# Fitting a nanobody to a TOPRIM domain

A surface that mixes oily and charged side chains poses a chemical problem: a binder must cover the hydrocarbon without stranding polar groups that were content in water. The target here, a TOPRIM nucleotidyl transferase/hydrolase domain-containing protein from Enterobacteriaceae, offered such a surface across a loop, a helix and neighboring strands. All structures and outcomes below were computed, and none was confirmed by experiment.

Target sequence: LIMAVKKFAIILVEGDTEKALFQDFKTLLGYPIKKIVIANLWNVNINKYMPALTENSEIIVVFDTDRIENLDRFKNNLNLLKAKKHTIHLFQQTSNFEDELA

Starting nanobody: QVQLQESGGGLVQAGGSLRLSCAASGTLYSISIMGWYRQAPGKEREFVAAIINTGSADYADSVKGRFTISRDNAKNTVYLQMNSLKPEDTAVYYCAVFLLRPGRADFYDYWGQGTQVTVSS

The predicted pose of the binder on its target:
């Protein structure tokens, strides 16, 4: 997924563990990552984080299922990001997570 | 296009068990959520349980510990094992499938016709 993005992307991750992983991808492996932001779209309102998101950006949302009951919040957050003309890519965390990043 | 076929509903005494099944026809996207919602007469439809394609599941608080959701990805089928049933579990249970298209973050929602579960006291 990241290799398919044609310009530097902002990565939204769910927690500190994922942030550390993507920081290593950026620093050690040279992945085209602009910024890594902790914003769990199942649990927060993305509007709070908009000042940290450069307008009209490529955004990769790295997610797991935190609370599927909150699916409507997740959808609303994605719609808010789209309204700011961000290009959104969803990347699901799986057991082969690192292979999918290649 | 996804079509859903539910089965397993019926009448059961309080304390009993039922197992619901829902088979999805058609091709599911790589990111898919399969789940169950229920609606009792005069009430809004409420979330019961859902399971994502990787096997992670979530439950409404009212059913935790009593209901177990599972899916068979080879058959595109989701199951809801309902144990320790109570009269307040009486409702029409709807299977739902939500497909997430990664490239545009688009959602597609599919719903079954519902199956009646009645728990007698």
């Amino acid at each position: 997924l990241i290799m398919a993005v044609k310009k530097f992307a902002i990565i939204l991750v769910e927690g500190d563990t994922e942030k550390a992983l993507f920081q290593d991808f950026k620093t050690l492996l040279g992945y085209p990552i602009k910024k890594i932001v902790i914003a769990n779209l199942w649990n927060v309102n993305i509007n709070k984080y908009m000042p940290a998101l450069t307008e009209n950006s490529e955004i990769i949302v790295v997610f797991d299922t935190d609370r599927i009951e909150n699916l409507d919040r997740f959808k609303n957050n994605l719609n808010l990001l789209k309204a700011k003309k961000h290009t959104i890519h969803l990347f699901q965390q799986t057991s082969n997570f690192e292979d999918e990043l290649a | 296009q996804v079509q859903l076929q539910e089965s397993g509903g019926g009448l059961v005494q309080a304390g009993g068990s039922l197992r619901l099944s829902c088979a999805a026809s058609g091709t599911l996207y790589s990111i898919s959520i399969m789940g169950w919602y229920r609606q009792a007469p005069g009430k809004e439809r409420e979330f019961v349980a859902a399971i994502i394609n990787t096997g992670s599941a979530d439950y409404a608080d009212s059913v935790k510990g009593r209901f177990t959701i599972s899916r068979d990805n080879a058959k595109n089928t989701v199951y809801l094992q309902m144990n320790s049933l109570k009269p307040e579990d009486t409702a029409v249970y709807y299977c739902a499938v939500f497909l997430l298209r990664p490239g545009r973050a688009d959602f597609y929602d599919y719903w079954g016709q519902g199956t009646q579960v009645t728990v007698s006291s």

Numbering runs sequentially along each chain rather than following an antibody scheme. At the outset, the binder's CDR2 lay along the target loop from Thr65 to Glu69, while CDR3 reached the helix around Leu78 and the strand around Leu90. Every substitution was made in the binder, and each mutant was compared with the baseline, the best design up to that point.

## 1. Pro102 to Asn and Ala105 to Phe

The predicted effect of Pro102 to Asn and Ala105 to Phe, both in CDR3, was improved binding. Proline had touched and backbone-bonded to target Leu90; asparagine instead met Phe91 and hydrogen-bonded to the Gln92 backbone. Phenylalanine kept alanine's contacts with target Ile88 and Leu90 and also lay against Leu81 and Lys82, plausibly burying more hydrocarbon. The pose shifted too, and neither substitution could be credited alone. Both entered the baseline.

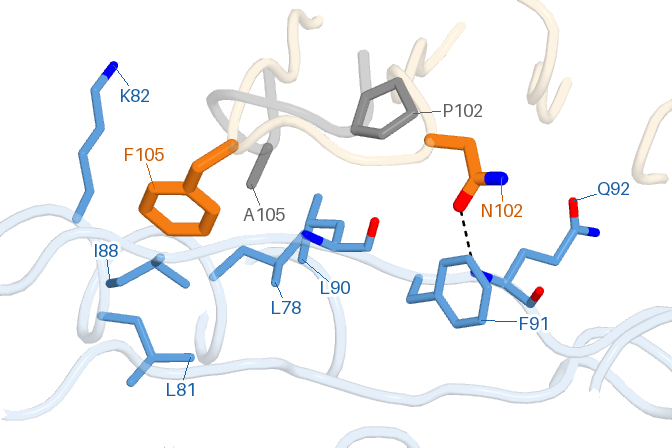
Ala105 to Phe and Pro102 to Asn near target Leu81, Ile88, Leu90 and Gln92, with old side chains gray, new ones orange and target residues blue. In every panel, a dashed line is a polar contact in that particular model; the text goes by what most predictions agree on, which may be fewer bonds.

## 2. Ser56 to Gly

With Ser56 to Gly in CDR2, the binder was expected to hold the target less avidly. Serine had hydrogen-bonded to the backbone of target Asp66 and Ile68, whereas glycine only grazed that loop. Losing those bonds probably mattered in this setting, and serine stayed.

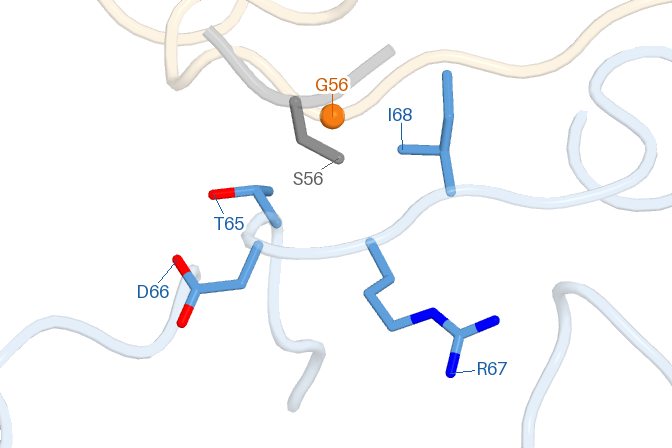
Ser56 to Gly beside target Thr65, Asp66, Arg67 and Ile68.

## 3. Ala57 to Leu

Checked in silico, Ala57 to Leu in CDR2 looked like an upgrade. Both side chains merely brushed target Ile68, and the binder's Ser56 and Asp58 each lost an interaction with that residue, so the contacts did not explain the gain. Leu57 was carried forward.

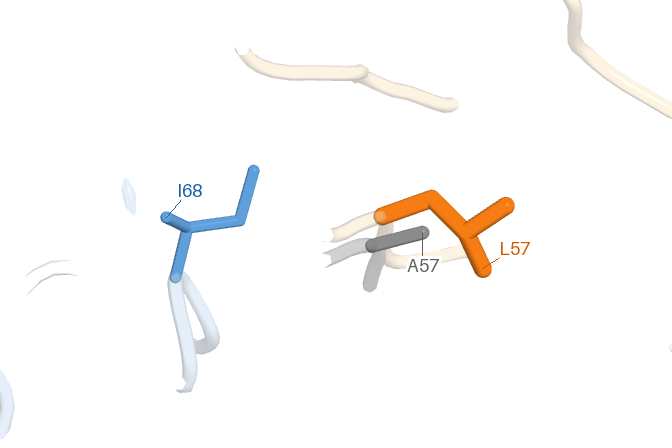
Ala57 to Leu near target Ile68.

## 4. Ile52 to Thr and Ser56 to Gly

For Ile52 to Thr with Ser56 to Gly, modelled binding improved. Threonine preserved isoleucine's contacts with target Thr65 and Ile68 and added a hydrogen bond to the Thr65 backbone. Glycine traded serine's bond to target Asp66 for a backbone-to-backbone bond with Thr65, which the binder's Thr54 now engaged as well.

Gly56 had been unfavorable in mutant 2, so its value apparently depended on its neighbors, perhaps because a smaller, polar residue at 52 let the loops approach more closely. Both substitutions joined the baseline.

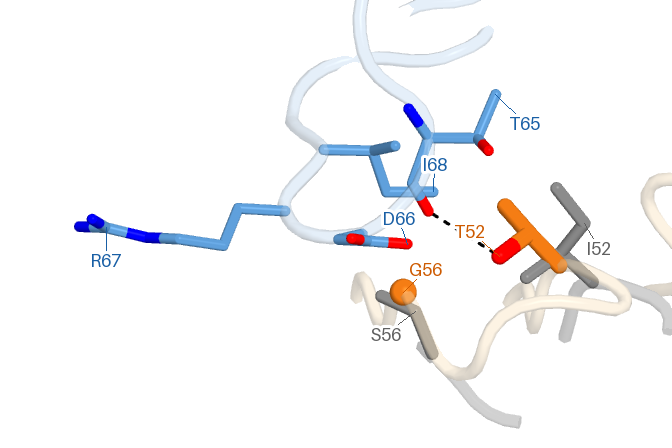
Ser56 to Gly and Ile52 to Thr along the target loop from Thr65 to Ile68.

## 5. Phe98 to Leu and Asp109 to Glu

Two CDR3 substitutions, Phe98 to Leu and Asp109 to Glu, left predicted binding about the same. Leucine retained contact with target Phe74 and Lys75 but not Leu78, and glutamate preserved the salt bridge to Lys75. Keeping a hydrophobe and an acid seemed sufficient here. The baseline stood.

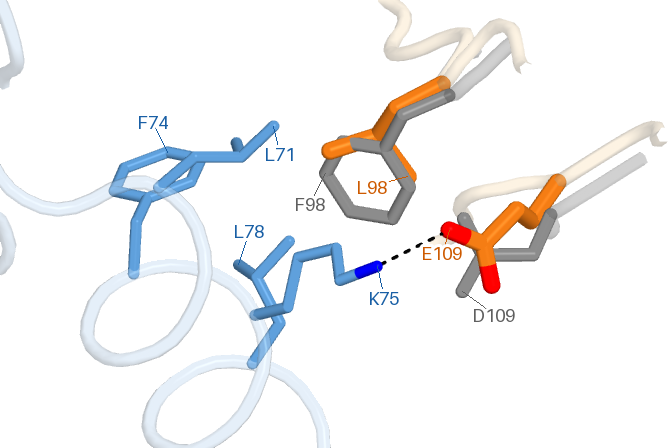
Phe98 to Leu and Asp109 to Glu facing target Phe74, Lys75 and Leu78.

## 6. Leu57 to Ala and Leu100 to Ile

The computed effect of Leu57 to Ala and Leu100 to Ile was roughly neutral. Position 57 remained at the fringe of target Ile68. In CDR3, isoleucine reached target Phe63 and Phe74 in addition to leucine's partner, Leu90. That may have offset the loss of Leu57, but neither substitution was kept.

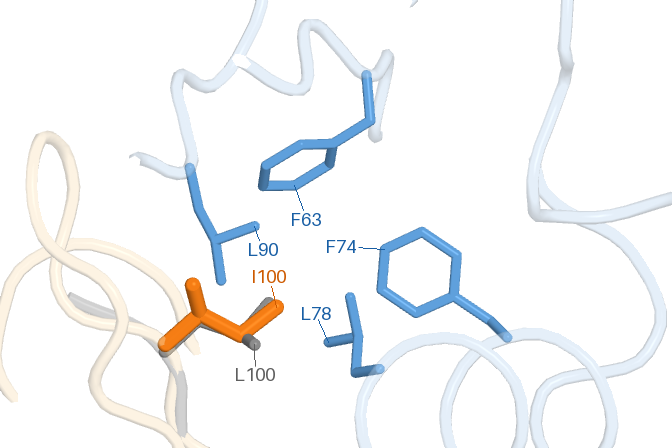
Leu100 to Ile among target Phe63, Phe74, Leu78 and Leu90.

## 7. Phe98 to Glu and Asp109 to Tyr

With Phe98 to Glu and Asp109 to Tyr, the binder was predicted to bind far less avidly. It could not be placed reliably, so the new contacts were unknown. The pair put a charge where a ring had covered target Phe74 and Leu78, and removed the acid paired with Lys75. Either could have been damaging, and both were discarded.

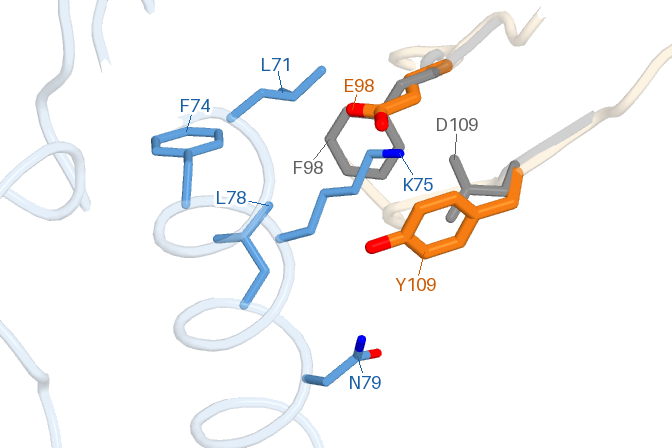
Phe98 to Glu and Asp109 to Tyr, laid onto the earlier design's pose, near target Phe74, Lys75 and Leu78.

## 8. Phe107 to Val

In the model, Phe107 to Val in CDR3 looked like a downgrade. The ring had rested against target Leu78, Asn79 and Lys82, while valine hardly reached Leu78 and Leu90. The binder's Phe105 also lost target Leu81. Valine was probably too short to cover the helix in this arrangement of CDR3, and Phe107 remained.

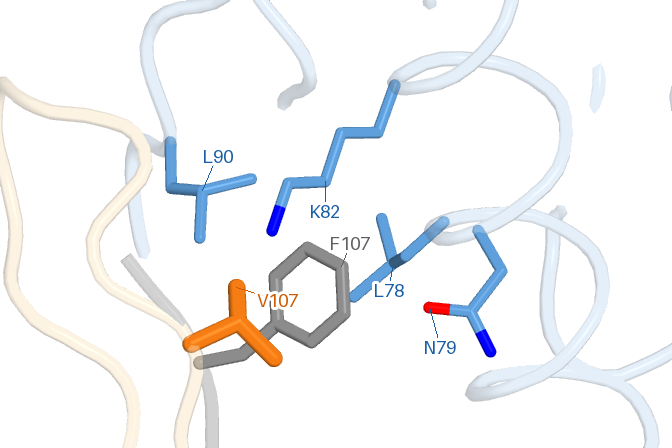
Phe107 to Val beside target Leu78, Asn79, Lys82 and Leu90.

## 9. Asp58 to Glu and Leu100 to Phe

For Asp58 to Glu with Leu100 to Phe, predicted binding deteriorated. The longer CDR2 acid moved its hydrogen bond from the backbone of target Asn70 to that of Leu71. Phenylalanine added contacts with target Phe63 and Gln92, but the binder's Arg104 lost its backbone bond to Leu90. The extra bulk may have displaced existing interactions, and the mutant was dropped.

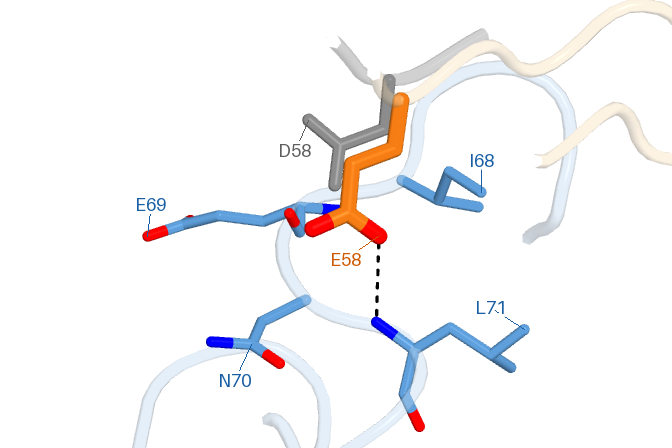
Asp58 to Glu beside target Ile68, Glu69, Asn70 and Leu71.

## 10. Asn102 to Val and Phe107 to Trp

Changing Asn102 to Val and Phe107 to Trp brought a decline in computed binding. Valine gave up target Phe91 and the bond to Gln92, touching the target's Glu100 instead. Tryptophan spread onto target Ile88 and Leu90 and hydrogen-bonded to Asn79, while the binder's Gly103 lost its bond to His89. A looser hold on the strand may have outweighed the larger ring. Neither was retained.

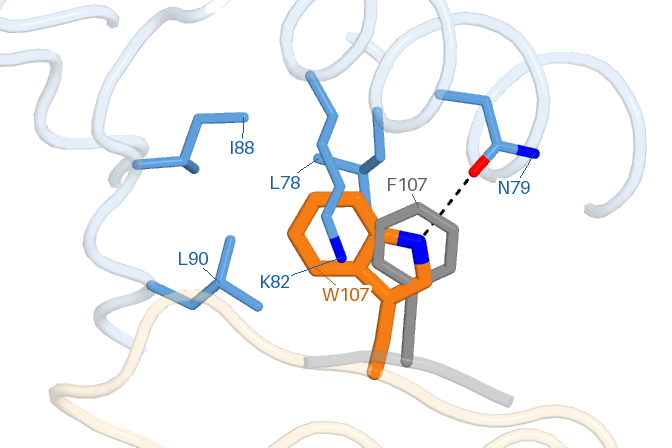
Phe107 to Trp among target Leu78, Asn79, Lys82, Ile88 and Leu90.

## 11. Thr52 to Ala and Phe107 to Thr

The predicted effect of Thr52 to Ala and Phe107 to Thr was a large reduction in binding. Alanine lacked the hydroxyl for bonding to target Thr65 and scarcely met Thr65 or Ile68. Threonine at 107 lost the ring's contacts with the target helix. Weakening CDR2 and CDR3 together probably explained the size of the drop, and the baseline was unchanged.

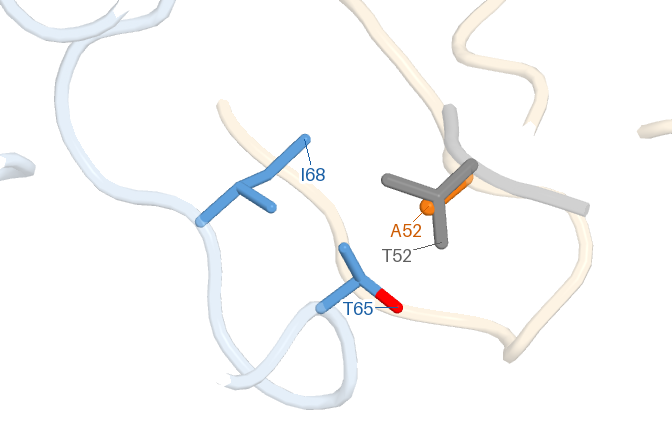
Thr52 to Ala near target Thr65 and Ile68.

## 12. Ile33 to Gly and Gly55 to Thr

With Ile33 to Gly and Gly55 to Thr, the binder was expected to bind much more weakly. In CDR1, isoleucine had covered target Leu71, but glycine made no consistent contact, and the framework's Phe47 lost Leu71 too. In CDR2, threonine turned a glancing contact with target Asp66 into a bond to its backbone. That seemed poor compensation for uncovering a leucine, though the two effects were not separated. Both were rejected.

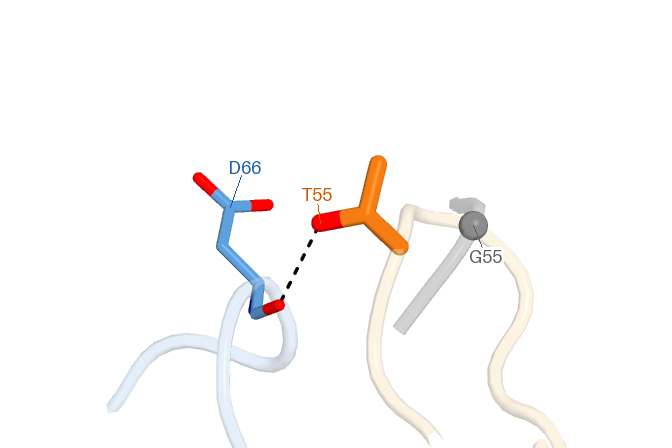
Gly55 to Thr next to target Asp66.

## 13. Gly56 to Phe

Checked in silico, Gly56 to Phe looked like a severe downgrade. The ring leaned on target Asp66, but glycine's backbone bond to Thr65 vanished, as did the hold of the binder's Thr52 on that residue. Serine and glycine had each worked in some setting, suggesting that this position needed to be small. Gly56 stayed.

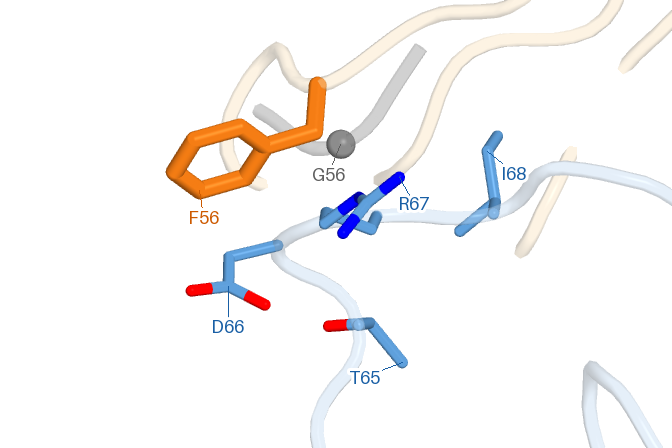
Gly56 to Phe against the target loop from Thr65 to Ile68.

## 14. Ala50 to Ser and Gly103 to Pro

For Ala50 to Ser with Gly103 to Pro, modelled binding worsened. Position 50 in CDR2 remained peripheral to target Leu71. Glycine in CDR3 had hydrogen-bonded through its backbone to target His89 and Leu90, whereas proline made no lasting contact. Proline lacks an amide hydrogen and restricts the backbone, making it the likelier culprit. The pair was set aside.

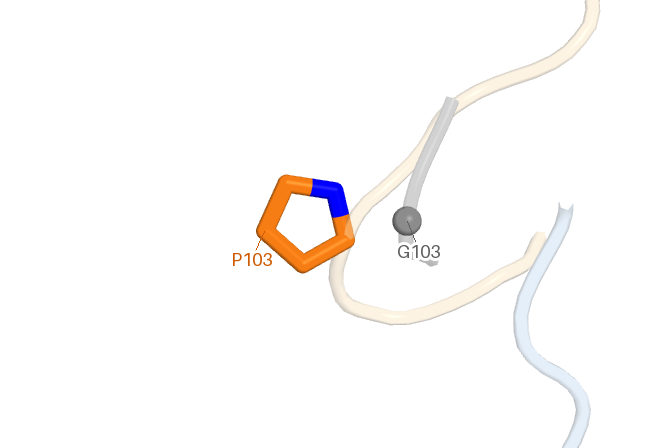
Gly103 to Pro, with the old binder laid onto the new pose and no target residue close enough to draw.

## 15. Phe105 to Leu and Phe107 to Val

Changing Phe105 to Leu and Phe107 to Val made little difference to predicted binding. Leucine kept target Leu81, Lys82, Ile88 and Leu90, lost Leu78, and gained a backbone bond with Ile88. Valine again made only slight contact. Since Val107 alone had been unfavorable, Leu105 apparently compensated, perhaps by letting CDR3 settle differently. The baseline kept both phenylalanines.

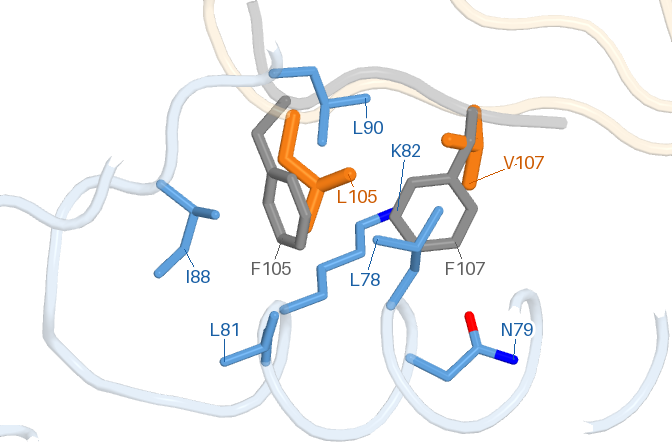
Phe105 to Leu and Phe107 to Val near target Leu78, Leu81, Lys82, Ile88 and Leu90.

## 16. Phe98 to Ile and Gly103 to Ala

The computed effect of Phe98 to Ile and Gly103 to Ala was a steep fall in binding. Isoleucine touched target Leu71 and Lys75 but left Leu78 and also Phe74, which leucine had retained in mutant 5. Alanine kept the backbone bond to target Leu90 but lost the one to His89. Either loss could have contributed, and neither substitution advanced.

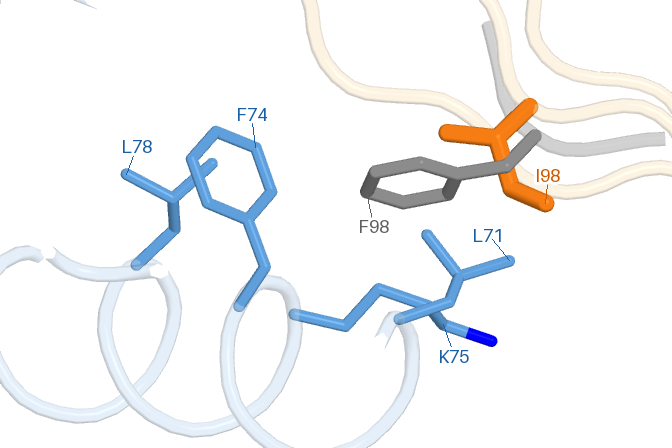
Phe98 to Ile facing target Leu71, Phe74, Lys75 and Leu78.

## 17. Phe105 to His

With Phe105 to His, the binder was predicted to bind less avidly. Histidine retained target Ile88 but let go of Leu78, Leu81, Lys82 and Leu90. Given that leucine had been tolerated, this patch appeared to want hydrophobicity more than a ring. Phe105 remained.

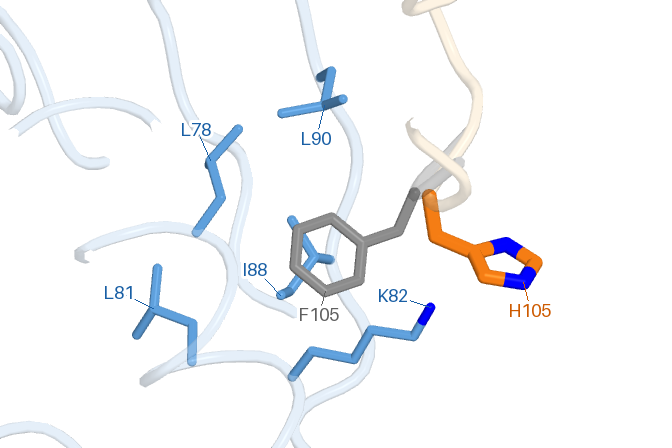
Phe105 to His beside target Leu78, Leu81, Lys82, Ile88 and Leu90.

## 18. Gly103 to Ser and Phe105 to Lys

In the model, Gly103 to Ser with Phe105 to Lys looked like a downgrade. Serine, like alanine, kept the bond to target Leu90 and lost His89. Lysine only skimmed target Lys82, Thr87 and Ile88. A positive charge was probably ill suited to an oily patch bordered by another lysine, and the baseline stood.

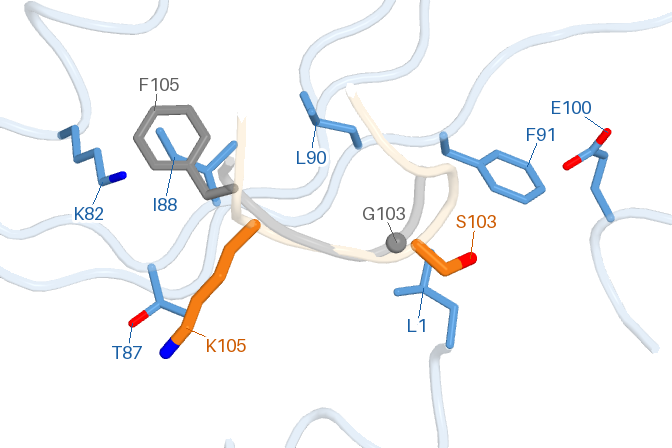
Phe105 to Lys and Gly103 to Ser near target Lys82, Thr87, Ile88 and Leu90.

## What the predictions favored

The best design was mutant 4, carrying Ile52 to Thr, Ser56 to Gly, Ala57 to Leu, Pro102 to Asn and Ala105 to Phe. Its predicted binding was far better than that of the starting nanobody, although confidence in the modelled interface was only moderate.

Final nanobody: QVQLQESGGGLVQAGGSLRLSCAASGTLYSISIMGWYRQAPGKEREFVAAITNTGGLDYADSVKGRFTISRDNAKNTVYLQMNSLKPEDTAVYYCAVFLLRNGRFDFYDYWGQGTQVTVSS

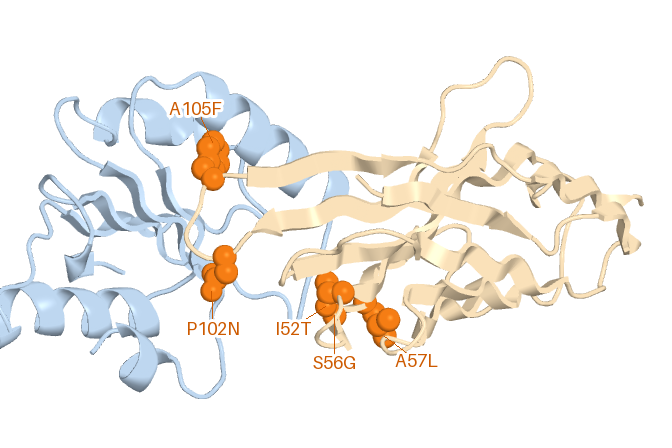
The final complex, with the target pale blue, the binder pale orange and side chains that differ from the start shown as orange spheres.

Along the target's helix and adjacent strand, the predictions favored hydrophobic cover: Phe at binder position 105 over Leu81, Ile88 and Leu90, and Phe at 107 against Leu78, with Leu105 and Val107 tolerated as a pair. Phe or Leu at 98 suited target Phe74, alongside an acid at 109 for Lys75. The binder's Ile33 and Phe47 covered target Leu71, while its Tyr37 hydrogen-bonded to Asp72 and Lys75.

Where the target exposed backbone, the predictions favored compact hydrogen-bonding partners. The binder's Thr52, Thr54 and Gly56 gathered around target Thr65, and its Asn102, Gly103 and Arg104 followed the strand from His89 to Gln92. Leu57 helped for reasons the contacts left unclear.

The predictions argued against bulk at binder position 56, polar or charged side chains at 105, and shrinking 107 on its own. Replacing Gly103, stripping the side chain from 33 and putting a charge at 98 also looked risky, though each was tested only alongside another substitution.